A protein surface that mixes nonpolar side chains, charged groups and strand backbone poses a problem of desolvation. A binder gains by shielding the nonpolar atoms from water, but pays for every polar group that it buries without a partner. The site considered here, on an N-acetylmuramoyl-L-alanine amidase (possibly a single domain of it), set this problem for a nanobody. All structures and binding outcomes below were predictions, with no measurements behind them.

Target sequence: MSNPSRYAVTLPGVPGTHAPPEVVIVHATGEMTANGPVYADPPGTFRVEIAGETARPLAEPSGPGQHTCLHAVPLP

Starting nanobody sequence: QLQLVESGGGLVQAGGSLRLSCTASGSITEGGWFRQGPGKEREFVAYIDLSDGSTYYADSVKGRFTISRDNAKNTLYLQMNSLKSEDTAVYYCAATAEDSPYYLVWGKGTRVTVSS

Co-folded model of the target and the binder:
Amino acid sequence: MSNPSRYAVTLPGVPGTHAPPEVVIVHATGEMTANGPVYADPPGTFRVEIAGETARPLAEPSGPGQHTCLHAVPLP
Amino acid sequence: QLQLVESGGGLVQAGGSLRLSCTASGSITEGGWFRQGPGKEREFVAYIDLSDGSTYYADSVKGRFTISRDNAKNTLYLQMNSLKSEDTAVYYCAATAEDSPYYLVWGKGTRVTVSS
Repeated sequence: MSNPSRYAVTLPGVPGTHAPPEVVIVHATGEMTANGPVYADPPGTFRVEIAGETARPLAEPSGPGQHTCLHAVPLP
Repeated sequence: QLQLVESGGGLVQAGGSLRLSCTASGSITEGGWFRQGPGKEREFVAYIDLSDGSTYYADSVKGRFTISRDNAKNTLYLQMNSLKSEDTAVYYCAATAEDSPYYLVWGKGTRVTVSS
């Protein structure tokens, strides 16, 4: 079974707003990392590794106690 | 901001039918239905690409469920026939707005319970 071609990824909420978090559609790039396949939005500026129901942004600055793990739902 | 309003959920006997509706506040480019059963991950059910009319179905619902649309009302429908207990779930509509096609909007869900 091939990997899904697209996912819907829920973005983090924006501090200081009351709007619900945005959900972005990402597409398979064909790239792989040690953590799994890479997906990106159409402009290519939001890139994530996806494993199961979890998307992890590639450009995320990481510090102690700060991790961005986003919910991912496969799309046809 | 696109908004989606689902309706049509309820309690139904196995073998029965329900029709779900999802009305969008504006024009959509693609959309469909997902569901989350008790203790399960949210899963794809049915989807339609409004640009070319292509429809897609999960194997578990093919032949029983039909997605359709009424573009004048910005509404998607899911006709669910021959319902089974494993179809019990909260059903979520999801769609992309014509003016923001990167972003998928989810409805709040409508519950379907299929009793044996």

Residues were numbered sequentially along each chain, not by an antibody convention. Each round mutated the best design so far, called the baseline, and was judged against it. The first baseline was the starting nanobody, which could not be placed on the target with confidence.

In round 1, L104V shortened a side chain in the nanobody's third hypervariable loop, CDR3, and was disfavored by the calculation. Neither design had a reliable binding mode, so contacts could not explain the difference. L104 was retained.

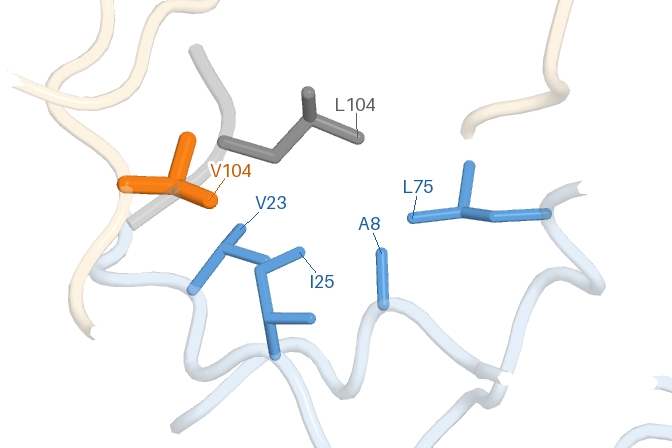
L104V is shown with the old side chain in gray, the new one in orange, and target residues A8, V23, I25 and L75 in blue. Throughout, dashed lines are the polar contacts of just the one model drawn; the text follows the consensus of the predictions, so the two can differ.

Round 2 combined Y47M, at the edge of CDR2, with Y103F in CDR3, and the pair was predicted to stabilize the complex greatly. A defined binding mode emerged, with M47 against target P76 and F103 against target E22 and V24. Each mutation removed a hydroxyl group, which can be costly to bury, but this round could not divide the credit between them. Both were carried forward.

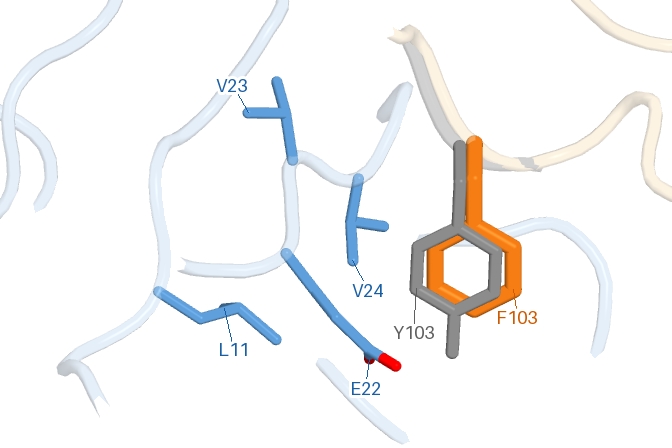
Y103F is shown with target residues L11, E22, V23 and V24.

F103V, in round 3, was far inferior by the score. The phenyl ring had lain against target E22 and V24, whereas the valine variant had no dependable placement. A short, branched side chain probably could not cover the same surface, so nonpolar character alone seemed insufficient. F103 stayed.

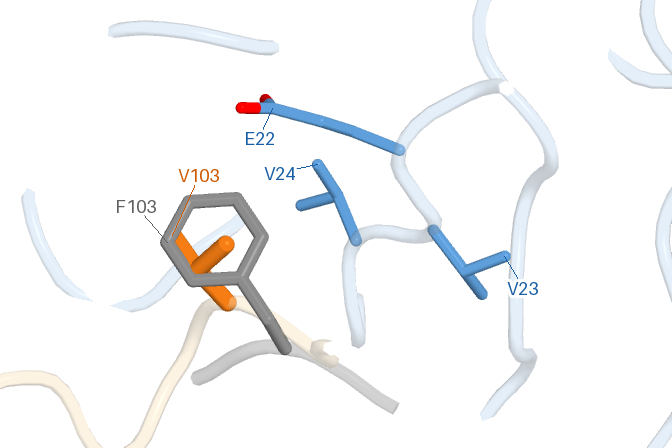
F103V is shown with target residues E22, V23 and V24.

Round 4 made the neighboring mutation Y102H, which the calculation favored. Both residues formed a backbone-to-backbone hydrogen bond with target I25. The tyrosine had also rested on the target's loop residues P42 and P43, while the histidine in this model met only P42. The smaller ring may have fitted more easily beside that loop, although the contacts gave no clear reason for the gain. H102 joined the baseline.

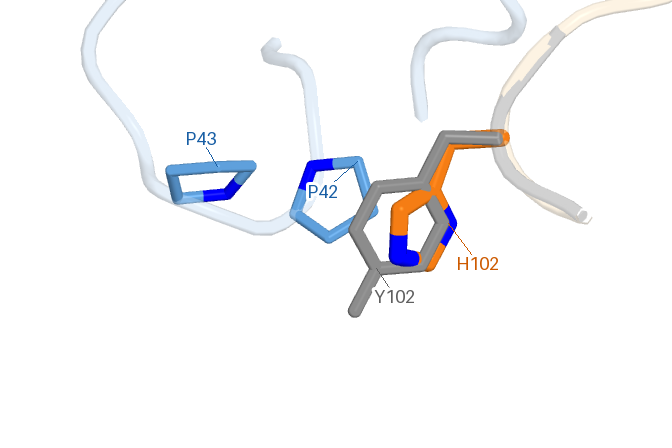
Y102H is shown beside target residues P42 and P43.

In round 5, L104I was predicted to destabilize the complex severely. In the baseline, L104 hydrogen-bonded through its backbone to that of target V23, and its side chain nestled against V23 and I25 on the same target strand. With isoleucine, the binding mode became uncertain. The two residues are isomers, which pointed to shape: a branch at the β-carbon may have crowded the paired backbones or filled the space less well. Leucine was kept.

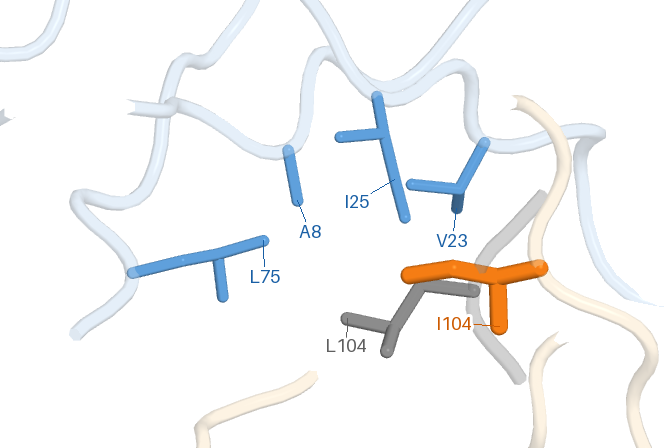
L104I is shown among target residues A8, V23, I25 and L75.

Round 6 introduced T96V near the start of CDR3 and gave a design superior by the score. Threonine and valine each only grazed target I25, so the contacts did not account for the result. Exchanging a hydroxyl for a methyl group at nearly constant size may have suited the nonpolar surroundings or helped the loop hold its shape. V96 was adopted.

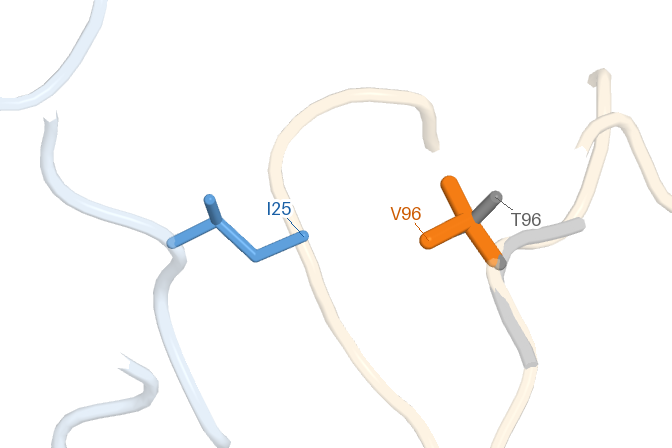
T96V is shown with target residue I25.

F103Y and L104I were made together in round 7 and were strongly disfavored by the calculation. Y103 still met target E22 and V24 and also reached V23, while I104 kept the backbone hydrogen bond to target V23 and the packing against V23 and I25. Elsewhere, however, the nanobody's W106 lost its contact with target V73, suggesting a shift in how the loop sat. Because L104I had already fared badly alone, the cost of the tyrosine hydroxyl could not be judged. Neither mutation was kept.

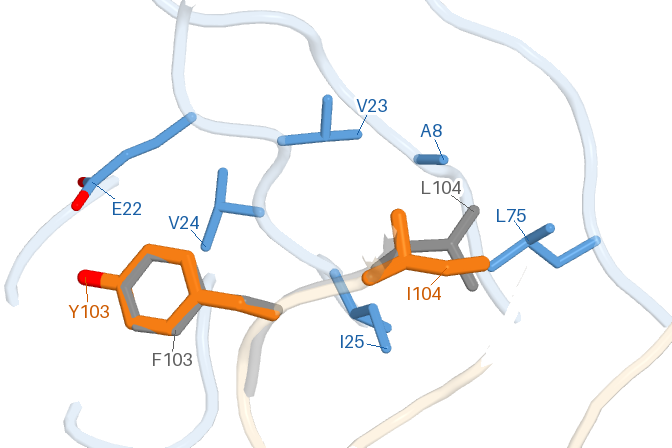
F103Y and L104I are shown with target residues A8, E22, V23, V24, I25 and L75.

Round 8 tested L104S, which was far inferior by the score. Leucine's backbone bond to target V23 and its packing on V23 and I25 gave way to a model with no trustworthy orientation. Serine has the same backbone groups, so the likely deficit was the nonpolar side chain that had covered the strand and sheltered the hydrogen bond from water. The baseline stood.

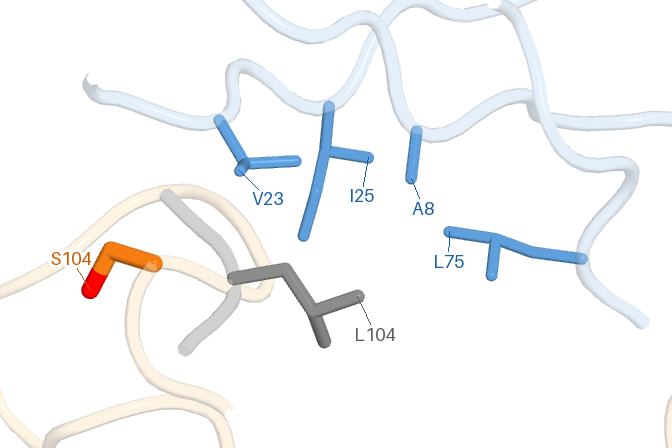
The L104S variant is laid onto the earlier design's pose, with target residues A8, V23, I25 and L75.

With F103K, round 9 produced a variant predicted to destabilize the complex. Lysine stayed against target E22 and formed a salt bridge with it, but gave up phenylalanine's contact with target V24. An ion pair near the surface competes with hydration, and this one apparently did not repay the lost nonpolar packing. F103 was retained.

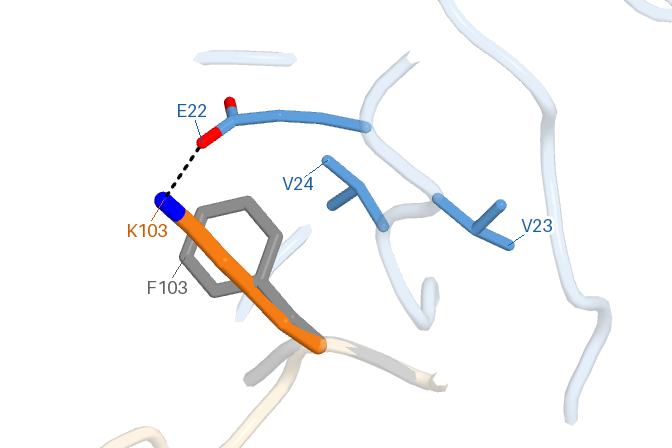
F103K is shown beside target residues E22, V23 and V24.

Round 10 paired E30R, in CDR1, with L104V, and the calculation disfavored the result by a wide margin. In the baseline, E30 formed a salt bridge with target R6 and L104 engaged target V23 and I25, but the double mutant could not be positioned reliably. Arginine would have faced a like charge, and valine would have offered a shorter, β-branched side chain to the strand. Either could have contributed, and both were discarded.

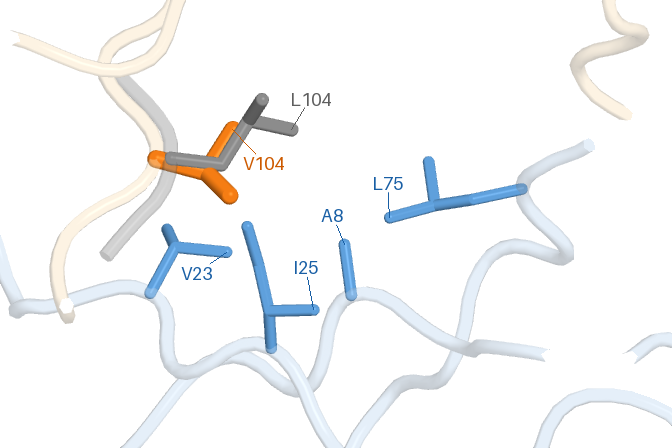
L104V is shown with target residues A8, V23, I25 and L75, the variant being laid onto the earlier design's pose.

In round 11, E30Q and the CDR3 mutation P101L were together predicted to destabilize the complex greatly. E30 had paired with target R6, P101 had only brushed target I25, and the variant had no convincing binding mode. Glutamine preserved glutamate's length without its charge, while leucine removed proline's restraint on the loop backbone. The two effects could not be separated, and the baseline was unchanged.

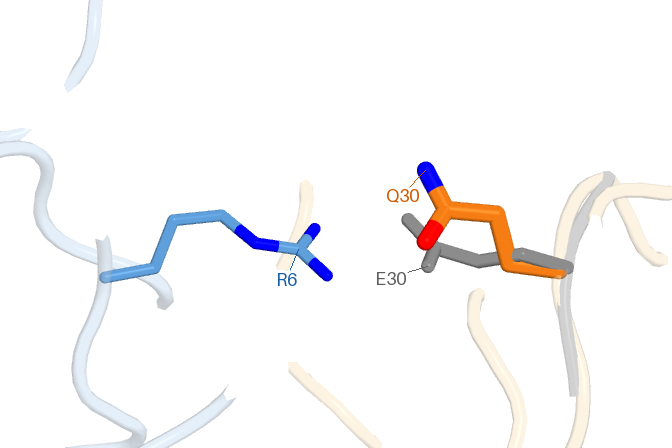
E30Q is shown with target residue R6, the variant being laid onto the earlier design's pose.

Round 12 restored a starting residue with M47Y, and the variant was about level with the baseline by the score. Tyrosine lay against target P76 as methionine had, consistent with a proline ring accepting either an aromatic face or a flexible nonpolar chain. This suggested that Y103F had supplied most of the gain in round 2, although the baseline had changed since then. M47 remained.

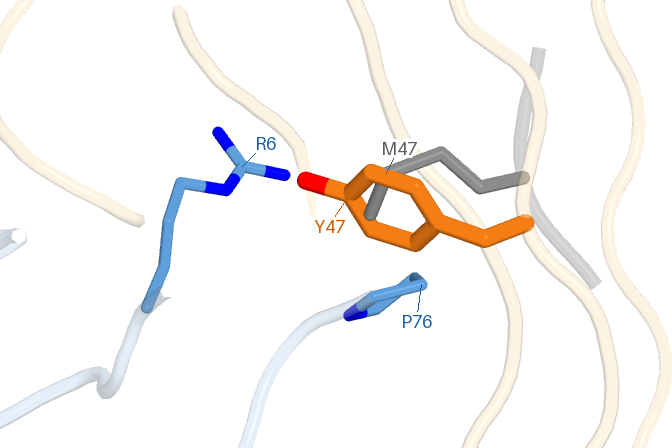
M47Y is shown with target residues R6 and P76.

L104F, in round 13, was heavily disfavored by the calculation. Where leucine had fitted against target V23 and I25, phenylalanine left the nanobody without a settled position. The rigid ring was presumably too large or too flat for that space. Since smaller residues and an isomer had also lost ground, the position seemed to select for leucine's particular shape, and L104 stayed.

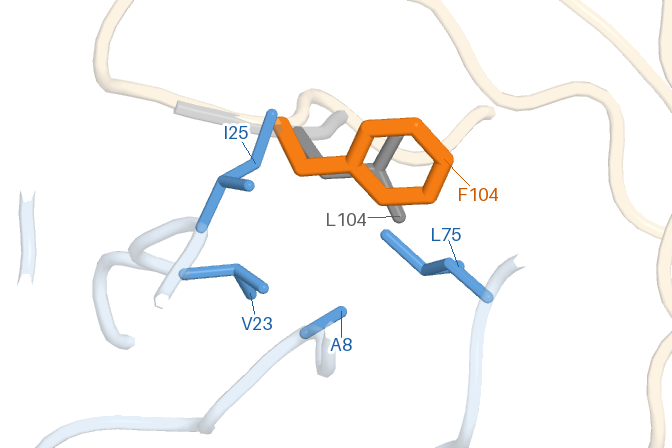
L104F is shown among target residues A8, V23, I25 and L75.

Round 14 tried F103L, which was inferior by the score. Leucine held the contact with target V24 but lost the one with target E22, the reverse of lysine's pattern. Both penalties were milder than that of valine, suggesting that a longer side chain could do part of the work, whereas the broad phenyl ring spanned both target residues. The baseline kept F103.

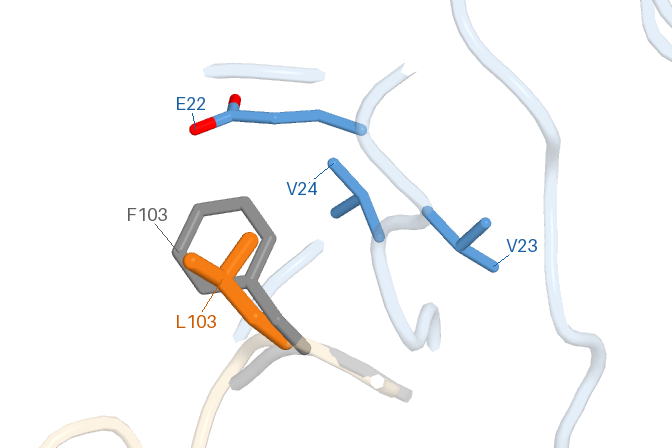
F103L is shown with target residues E22, V23 and V24.

In round 15, F103D was predicted to destabilize the complex sharply. The ring that had covered target E22 and V24 was gone, and no reliable arrangement of the two proteins remained. Aspartate offered little nonpolar surface and would have brought a negative charge close to target E22, which may explain why it fared worse than lysine. It was set aside.

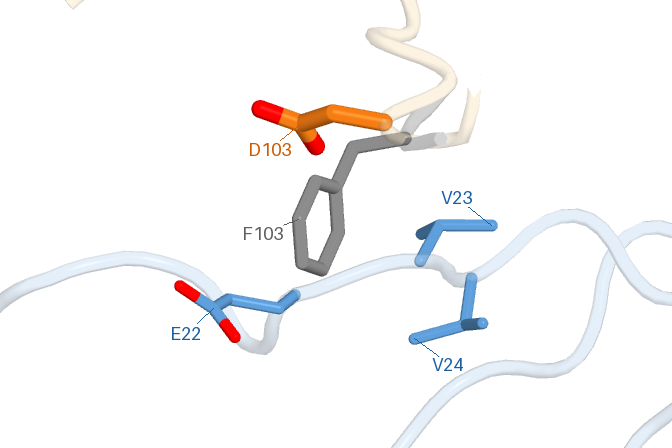
The F103D variant is laid onto the earlier design's pose, with target residues E22, V23 and V24.

Round 16 made E30M alone, and the design was far inferior by the score. Methionine could not reproduce the salt bridge with target R6, and the nanobody's placement became doubtful. Because methionine has a similar reach but no charge, the result implied that the carboxylate mattered. E30 was retained.

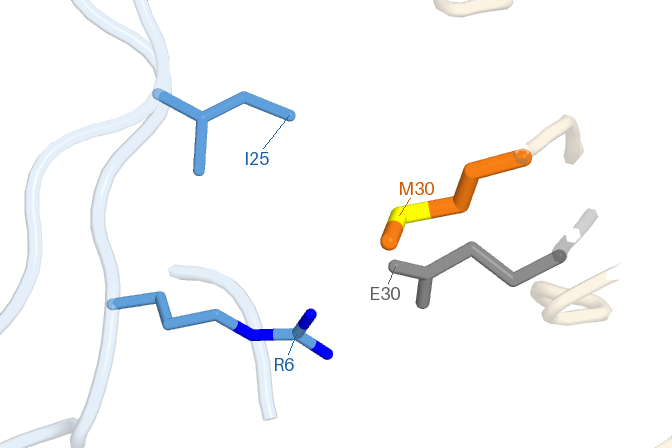
E30M is shown beside target residues R6 and I25.

L104D, in round 17, was strongly disfavored by the calculation. Leucine's backbone bond and packing along target V23 and I25 were replaced by an unresolved binding mode. Aspartate branches at the same carbon as leucine, but it is smaller and charged, and stripping water from it against two aliphatic side chains would probably have been costly. The baseline held.

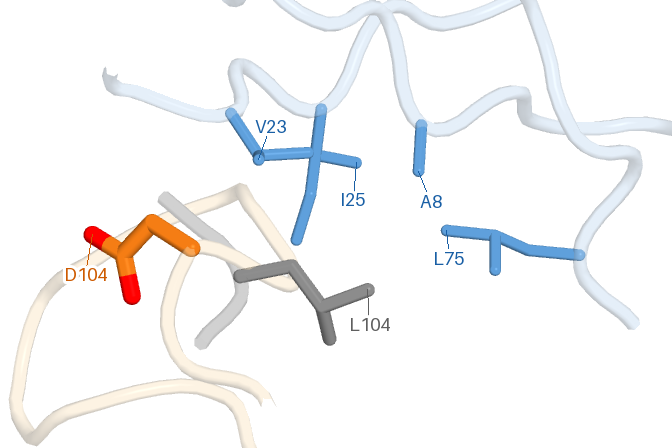
L104D is shown among target residues A8, V23, I25 and L75.

Round 18 removed one methylene group with E30D, a mutation predicted to destabilize the complex greatly. Glutamate had reached target R6, whereas the aspartate variant could not be placed with any assurance despite carrying the same charge. The salt bridge therefore appeared to depend on reach as well as charge, although an effect on the shape of CDR1 was also possible. E30 stayed.

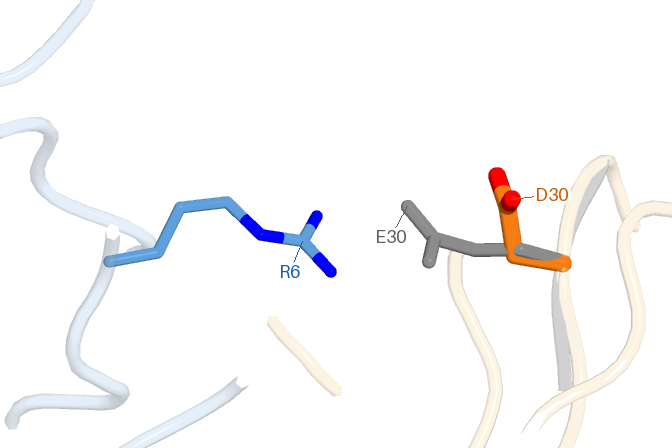
The E30D variant is laid onto the earlier design's pose, with target residue R6.

The best design overall was the baseline established in round 6, carrying Y47M, T96V, Y102H and Y103F. It was far superior to the starting nanobody by the score, and its interface was predicted with moderate confidence.

Final nanobody sequence: QLQLVESGGGLVQAGGSLRLSCTASGSITEGGWFRQGPGKEREFVAMIDLSDGSTYYADSVKGRFTISRDNAKNTLYLQMNSLKSEDTAVYYCAAVAEDSPHFLVWGKGTRVTVSS

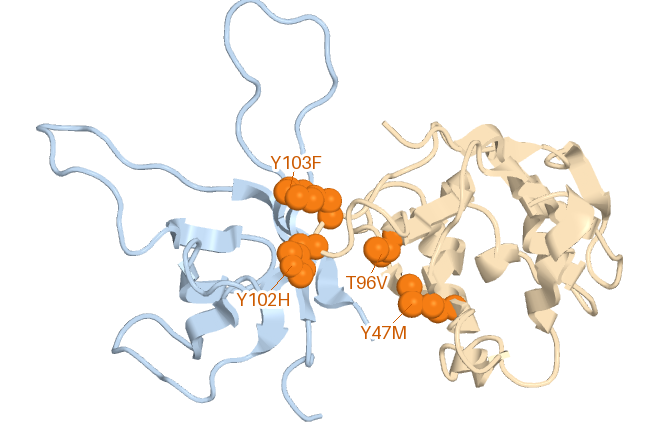
The whole final complex is shown with the target in pale blue, the nanobody in pale orange, and the side chains that differ from the start as orange spheres.

Taken together, the predictions favored a binder that laid CDR3 along the target's strand, with the backbones of binder residues 102 and 104 hydrogen-bonded to target I25 and V23, respectively. Around this core, binder F34 covered target V73 and L75, binder W106 met target V73, and binder F44 and M47 lay against target P76. Methionine and tyrosine served about equally at position 47, while histidine was preferred to tyrosine at 102 and valine to threonine at 96. Binder E41 sat near the like charge of target E53, a possible liability that went untested.

The sharpest predicted preferences lay at three binder positions. Position 103 called for phenylalanine, spanning target E22 and V24, over aliphatic or charged residues. Position 104 called for leucine against target V23 and I25, with β-branched, aromatic, small polar and acidic replacements all disfavored. Position 30 called for glutamate opposite target R6, and the predictions argued against either removing its charge or shortening its reach.